Biochemist: The target is an HTH MarR-type domain-containing protein from Oceanospirillaceae: MNHDANPGFLFADIGRLMRQRFQQQLDHSELTYAQARALIYISRYPGSRQVELAELMEIQPITLARLIDLLQQQQLVERRADPRDRRAYRLHTTAAAQNPLQQIRQIGAGIYEQMMDGLDARQRDELASSLVQIRSNLSGSQTPASTHPEPQPI

The starting nanobody, numbered sequentially along its chain, is: QVQLVESGGGLVQAGDSLRLSCAASGRTSILNAMAWFRQAPGKEREFVAAIDLEGGGTYYADSVRGRFTISKDNAKNTVNLRMNSLKSEDTAIYYCAATHASLWFVGFEPKDFDYWGQGTQVTVSS

The two are predicted to dock like this:
Amino acid sequence: MNHDANPGFLFADIGRLMRQRFQQQLDHSELTYAQARALIYISRYPGSRQVELAELMEIQPITLARLIDLLQQQQLVERRADPRDRRAYRLHTTAAAQNPLQQIRQIGAGIYEQMMDGLDARQRDELASSLVQIRSNLSGSQTPASTHPEPQPI
Amino acid sequence: QVQLVESGGGLVQAGDSLRLSCAASGRTSILNAMAWFRQAPGKEREFVAAIDLEGGGTYYADSVRGRFTISKDNAKNTVNLRMNSLKSEDTAIYYCAATHASLWFVGFEPKDFDYWGQGTQVTVSS
């Protein structure tokens, strides 16, 4: 019975529900939710080192290493040598990832439309404006090399 | 408020290259992504390319993939579109757009973008 109308608890509940919907819609994919999430993050942050990506995703480095191995076996990601440090690798998606990523984006867009059902255009604009301000308030103390992860709506 | 100003349009011949720029000013810290759209005469505005402003990930329409490159210059708050191997079908008004939403929760439709530039004409003669 966690139906607290407090906005902070509602953000957490909404985030959990969005993840559940995303997992359900991956039923026809060869990717698990964890694999899809890693692929999204590599796509959003091309050229990141594995440790940086694990911090952004809020998962253990060994967990991410296993996900990257699986994605590389599917030819969806590749490790490139860092030109400034040959002992380090930078993560990139491949051309083969474009269709899976398009499918993942379509799932996300569909979940968004379901979330907004019953809200008119004015309500959607007011909600977006408020959420942008809230995100900005929480982001204001970050440095360029911050280790504070972005909240996880997916 | 956010203001977007495009530049770099012009008349070129098929096979040429062209570089568009979009300068963002105002409350740019609220922006999550920027994109290019285009509108040919008598057609609807269509998606061309987008970039995630935090992570730098890029996305392309199938019709331009491999020919166009979107990039950002964080020092100047600009996003560029390098257009190679231009075709007459690329003739359009090119619009810069920006959104505060994550690209993973919106489609690449004009309604998903909150801020728009005035547009810049690109004309490709055969």
């Amino acid at each position: 019975m966690n139906h607290d109308a407090n906005p902070g608890f509602l953000f957490a509940d909404i985030g959990r529900l969005m993840r559940q919907r995303f997992q359900q819609q991956l039923d026809h994919s060869e990717l698990t939710y964890a694999q899809a999430r890693a692929l999204i993050y590599i796509s959003r942050y091309p050229g990141s080192r594995q440790v940086e990506l694990a911090e952004l995703m809020e998962i253990q480095p060994i967990t991410l290493a296993r996900l990257i191995d699986l994605l590389q076996q599917q030819q969806l990601v590749e490790r490139r040598a860092d030109p400034r440090d040959r002992r380090a690798y930078r993560l990139h998606t491949t051309a083969a990832a474009q269709n899976p990523l398009q499918q993942i984006r379509q799932i996300g867009a569909g979940i968004y439309e379901q979330m907004m059902d019953g809200l008119d255009a004015r309500q959607r604009d007011e909600l977006a404006s408020s959420l942008v301000q809230i995100r900005s308030n929480l982001s204001g103390s970050q440095t360029p090399a911050s280790t504070h992860p972005e909240p996880q709506p997916i | 408020q956010v203001q977007l100003v495009e530049s770099g349009g012009g008349l070129v011949q098929a096979g040429d290259s062209l570089r568009l720029s979009c300068a963002a000013s105002g409350r740019t810290s609220i922006l999550n992504a920027m994109a290019w759209f285009r509108q040919a005469p008598g057609k609807e505005r269509e998606f061309v390319a987008a970039i995630d402003l935090e992570g730098g990930g890029t996305y392309y329409a199938d019709s331009v993939r491999g020919r166009f490159t979107i990039s950002k210059d964080n020092a100047k708050n600009t996003v560029n579109l390098r257009m190679n191997s231009l075709k007459s079908e690329d003739t359009a008004i090119y619009y810069c757009a920006a959104t505060h939403a994550s690209l993973w929760f919106v489609g690449f439709e004009p309604k998903d973008f909150d801020y728009w530039g005035q547009g810049t004409q690109v004309t490709v003669s055969s």

Structural biologist: Every structure and outcome here is computed rather than measured.

Biochemist: Round one is Ile30→Val + Asp52→Glu. The binder's Ile30, in CDR1, rests against target Val132, and its Asp52, in CDR2, forms a salt bridge with target Arg44. Tell me plainly whether this helps or harms predicted binding.

Structural biologist: It harms it badly, so the starting design remains our reference, the best so far. The variant has no reliable predicted placement. Valine may leave a gap, or the longer glutamate may misalign the salt bridge, but I can't separate the two.

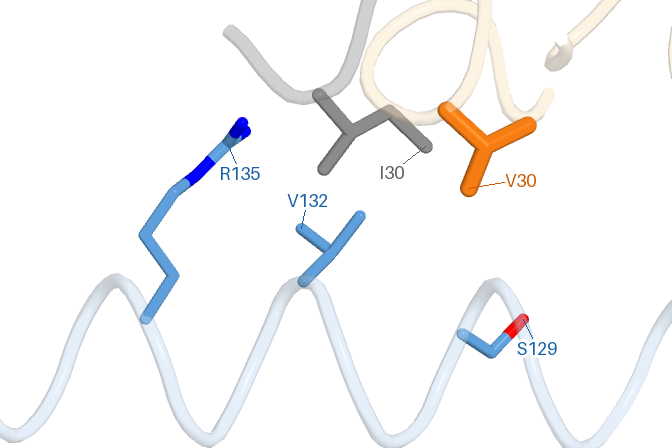
Ile30→Val with target Ser129, Val132 and Arg135, showing the old side chain in gray, the new in orange and target residues in blue. The close-ups each come from a single predicted structure, whose polar contacts are dashed; the discussion ignores those that don't recur across predictions.

Biochemist: Next is Gly55→Glu + Gly107→Asp. Gly55 in CDR2 grazes target Arg44, Tyr45 and Pro46, while Gly107 in CDR3 brushes target Ala109. Would you expect these to loosen the binder's hold?

Structural biologist: Yes, the predicted hold is far looser, with no convincing binding arrangement. Glycine fits tight spaces and unusual backbone turns, so either site might struggle to accommodate a charged side chain.

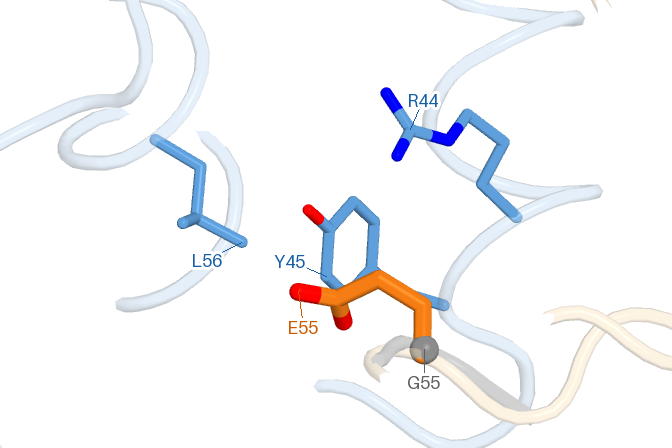
Gly55→Glu overlaid on the reference pose, with target Arg44, Tyr45 and Leu56.

Biochemist: Take Gly55→Met + Gly56→Glu. Both CDR2 glycines lightly touch target Arg44 and Pro46, and Gly55 also skims Tyr45. How does binding change?

Structural biologist: Predicted binding erodes severely, and the nanobody's position becomes uncertain. Two long side chains may crowd or reshape the turn that faces this stretch of the target.

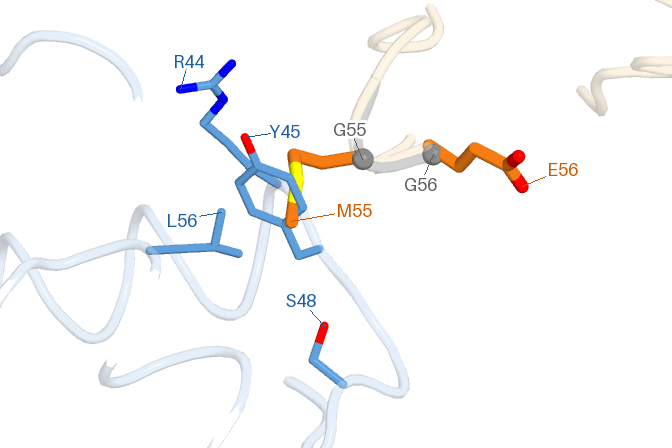
Gly55→Met + Gly56→Glu overlaid on the reference pose, with target Arg44, Tyr45, Ser48 and Leu56.

Biochemist: Now Ile30→Val + Gly57→Glu. Ile30 leans on target Val132, and Gly57 in CDR2 shares a backbone-to-backbone hydrogen bond with target Arg44. Any binding penalty?

Structural biologist: Yes, a large predicted penalty, with no dependable complex. Glutamate has the backbone groups for that bond, but may not suit the required geometry. Valine at 30 also featured in round one, though, so it could be responsible too.

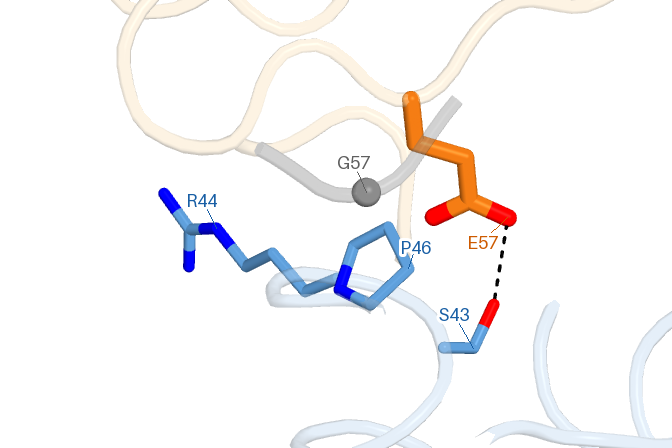
Gly57→Glu with target Ser43, Arg44 and Pro46.

Biochemist: Glu54→His comes alone. This CDR2 glutamate lies against target Tyr45 and hydrogen-bonds to it. Does the substitution help or harm?

Structural biologist: It greatly harms modelled binding, and no trustworthy pose emerges. Histidine can form hydrogen bonds, but its ring probably can't reproduce the reach or charge of a flexible carboxylate side chain.

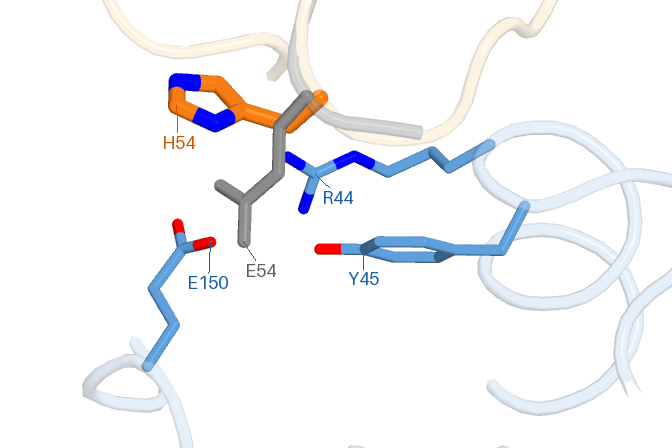
Glu54→His overlaid on the reference pose, with target Arg44, Tyr45 and Glu150.

Biochemist: Glu54→Tyr replaces that same partner of target Tyr45. Would you expect the hold to loosen?

Structural biologist: Yes, it is predicted to loosen drastically, again without a clear pose. One might imagine two tyrosines stacking, but both rings tried here fare poorly. I infer that the site prefers glutamate's shape or negative charge, perhaps because target Arg44 is nearby.

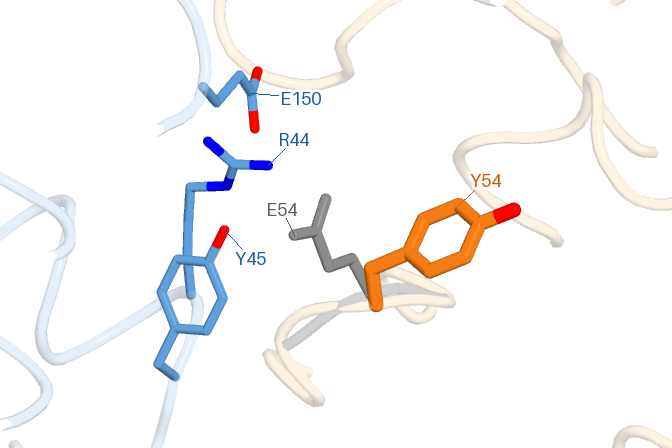
Glu54→Tyr overlaid on the reference pose, with target Arg44, Tyr45 and Glu150.

Biochemist: Consider Gly55→Lys + Tyr59→Leu, both in CDR2. Gly55 skims target Arg44 through Pro46, and Tyr59 lies against target Arg105. Briefly, what happens to binding?

Structural biologist: It erodes sharply in the prediction, leaving no contacts I would trust. Lysine could be repelled by target Arg44, while leucine lacks the aromatic face that suits an arginine. Either could explain it.

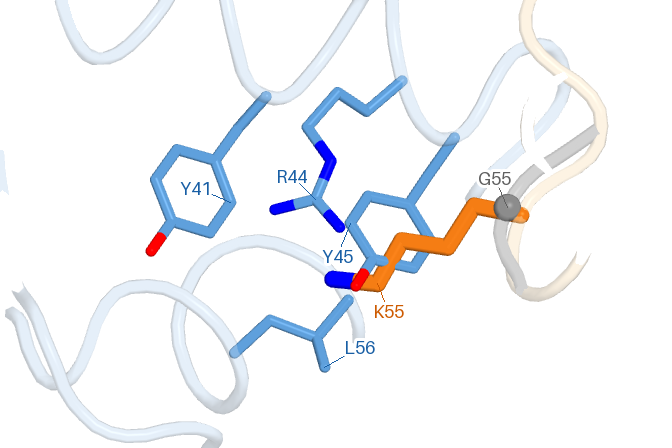
Gly55→Lys overlaid on the reference pose, with target Tyr41, Arg44, Tyr45 and Leu56.

Biochemist: Ala101→Pro changes a CDR3 residue that has no consistent target contact. Any binding penalty?

Structural biologist: None; it's a predicted bonus, and this becomes the reference. Pro101 settles against target Tyr112, and the binder's neighboring His100 gains contact with target Asp125. Proline's ring pairs well with aromatic side chains, and its restricted backbone may also steady CDR3.

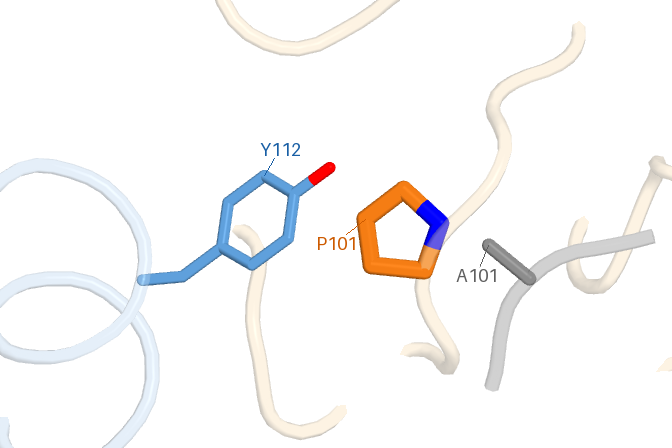
Ala101→Pro with target Tyr112.

Biochemist: With Pro101 carried forward, we have Gly55→Phe + Val106→Asp. Gly55 still grazes target Arg44 through Pro46, and Val106 in CDR3 just reaches target Arg105 and Ala109. Plainly, help or harm?

Structural biologist: Substantial predicted harm, with no settled placement. Aspartate near an arginine sounds attractive, but partly burying its charge could be costly, and phenylalanine may crowd CDR2. Every Gly55 replacement has fared badly, though always alongside another substitution.

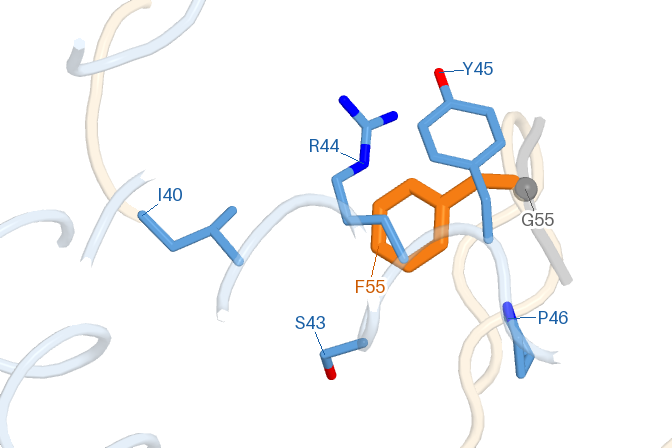
Gly55→Phe overlaid on the reference pose, with target Ile40, Ser43, Arg44, Tyr45 and Pro46.

Biochemist: Next is Ser29→Asp + Phe105→Leu. Ser29 in CDR1 hardly meets target Val132, while Phe105 in CDR3 nestles against target Met18 and Tyr112. Would you expect a looser hold?

Structural biologist: No, the predicted hold is about the same, and neither substitution is kept. Asp29 remains peripheral. Leu105 retains Tyr112, loses Met18 and gains a backbone hydrogen bond with target Ala109. Those changes may offset each other, although Asp29 could also contribute.

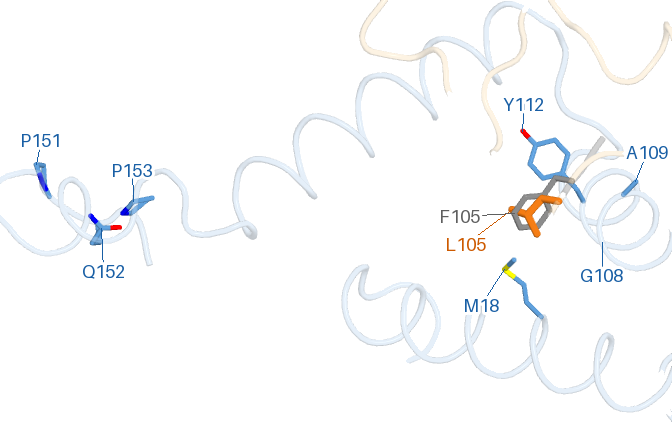
Phe105→Leu with target Met18, Gly108, Ala109 and Tyr112 among the residues drawn.

Biochemist: Asn32→Ala alters a CDR1 residue without a persistent target contact. In short, how does binding change?

Structural biologist: Computed binding erodes steeply, and the pose is no longer reliable. The contacts don't explain it. Asn32 might support the nanobody's own loops, but that is conjecture.

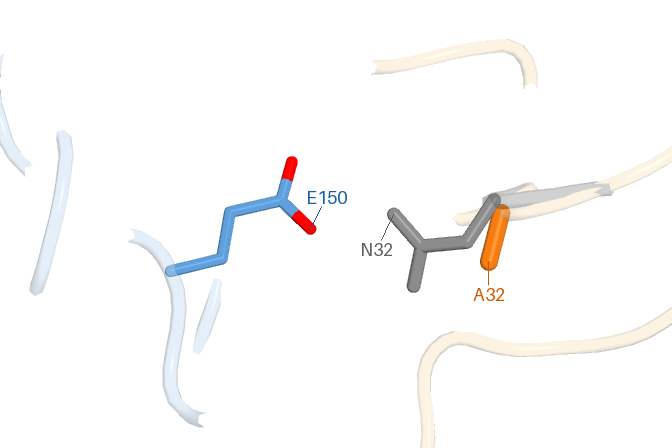
Asn32→Ala overlaid on the reference pose, with target Glu150.

Biochemist: Now Ser29→Asn + Asp114→Asn. Ser29 brushes target Val132, and Asp114 in CDR3 has no regular partner on the target. Any penalty?

Structural biologist: None; predicted binding improves, and both join Pro101 in the reference. Asn29 still only grazes Val132, and Asn114 makes no lasting contact, so their contacts don't explain the gain. Removing a negative charge might help, but neither substitution can take the credit alone.

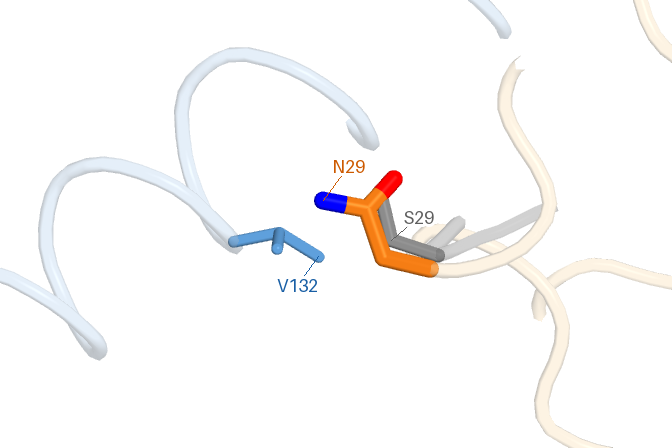
Ser29→Asn with target Val132.

Biochemist: Pro101→Asn replaces the ring that sits against target Tyr112. Does it help or harm?

Structural biologist: It harms predicted binding greatly. Asn101 still touches Tyr112 and even adds a hydrogen bond to it, but binder Ile30 loses the contact it has in the reference with target Ala128. Perhaps the loops shift without proline's constraint, costing more than a hydrogen bond repays.

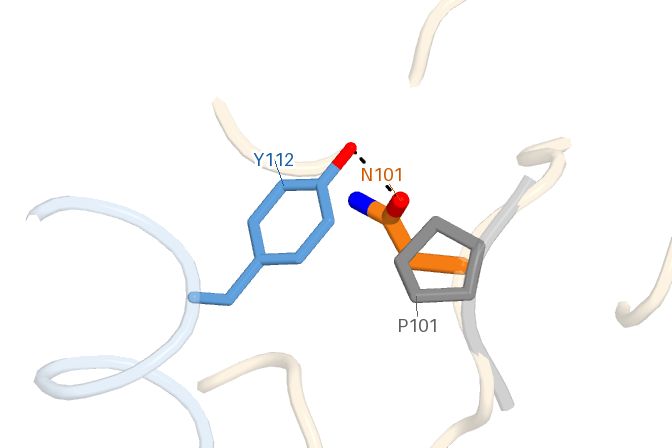
Pro101→Asn with target Tyr112.

Biochemist: Then Tyr115→Asn. In the reference, this CDR3 tyrosine hydrogen-bonds to target Asp125. Would you expect the hold to loosen?

Structural biologist: Yes, the modelled hold loosens, so tyrosine stays. Asn115 has no stable target contact, and binder Ile30 again loses target Ala128. Asparagine can donate a hydrogen bond, but is probably too short to reach the aspartate.

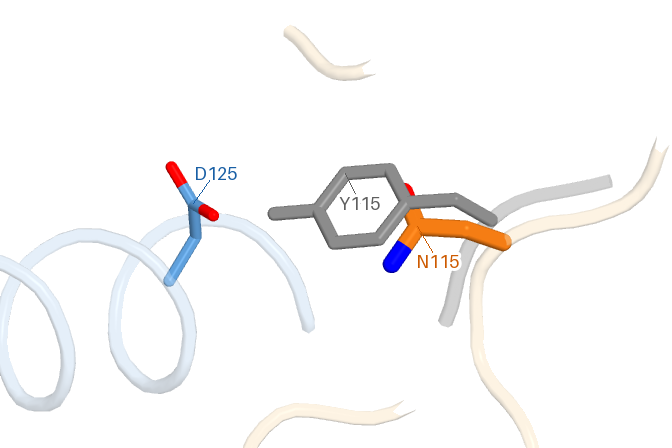
Tyr115→Asn with target Asp125.

Biochemist: Pro101→Ala puts the original residue in place of the proline against target Tyr112. Briefly, how does binding change?

Structural biologist: Predicted binding erodes, though less than with asparagine, and the reference stands. Ala101 does contact Tyr112 here, but binder Asp52 loses its close packing with target Arg44. Since all three residues can touch Tyr112, proline's advantage probably lies in its fit or its control of the loop.

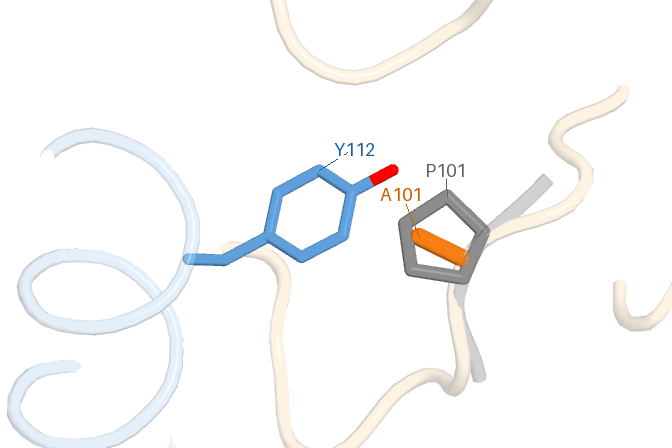
Pro101→Ala with target Tyr112.

Biochemist: Which design is best overall?

Structural biologist: The one carrying Ser29→Asn + Ala101→Pro + Asp114→Asn. It is predicted to bind far better than the start, with a confidently modelled interface: QVQLVESGGGLVQAGDSLRLSCAASGRTNILNAMAWFRQAPGKEREFVAAIDLEGGGTYYADSVRGRFTISKDNAKNTVNLRMNSLKSEDTAIYYCAATHPSLWFVGFEPKDFNYWGQGTQVTVSS

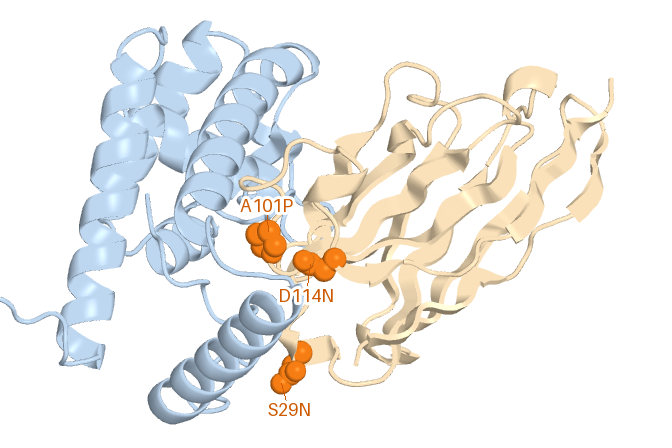
The whole final complex, with the target pale blue, the binder pale orange and side chains that differ from the start as orange spheres.

Biochemist: What does this target want from a binder?

Structural biologist: In CDR2, the predictions favor acidic residues around a compact turn: Asp52 paired with target Arg44, Glu54 against target Tyr45, and glycines at 55 to 57. Only the Glu54 preference rests on single substitutions.

In CDR3, they favor a rigid Pro101 against target Tyr112 and a long hydrogen-bond donor, Tyr115, reaching target Asp125, which binder His100 also engages. Position 105 seems to suit a hydrophobe, with leucine tolerated in one pairing.

The binder's aromatic Tyr59, Trp104 and Phe108 gather around target Arg105, its Ile30 meets target Ala128 and Ser129, and its framework Arg65 hydrogen-bonds to target Gln98, although no round isolates these residues. Binder Asp112 lies near the like-charged target Glu113, an untested liability.

The predictions favor keeping the binder's Asn32, and Asn29 with Asn114, despite their scant contact. They argue against rings at 54, bulky or charged residues in the glycine turn, shortening Tyr115, and trading Pro101 for an extra hydrogen bond.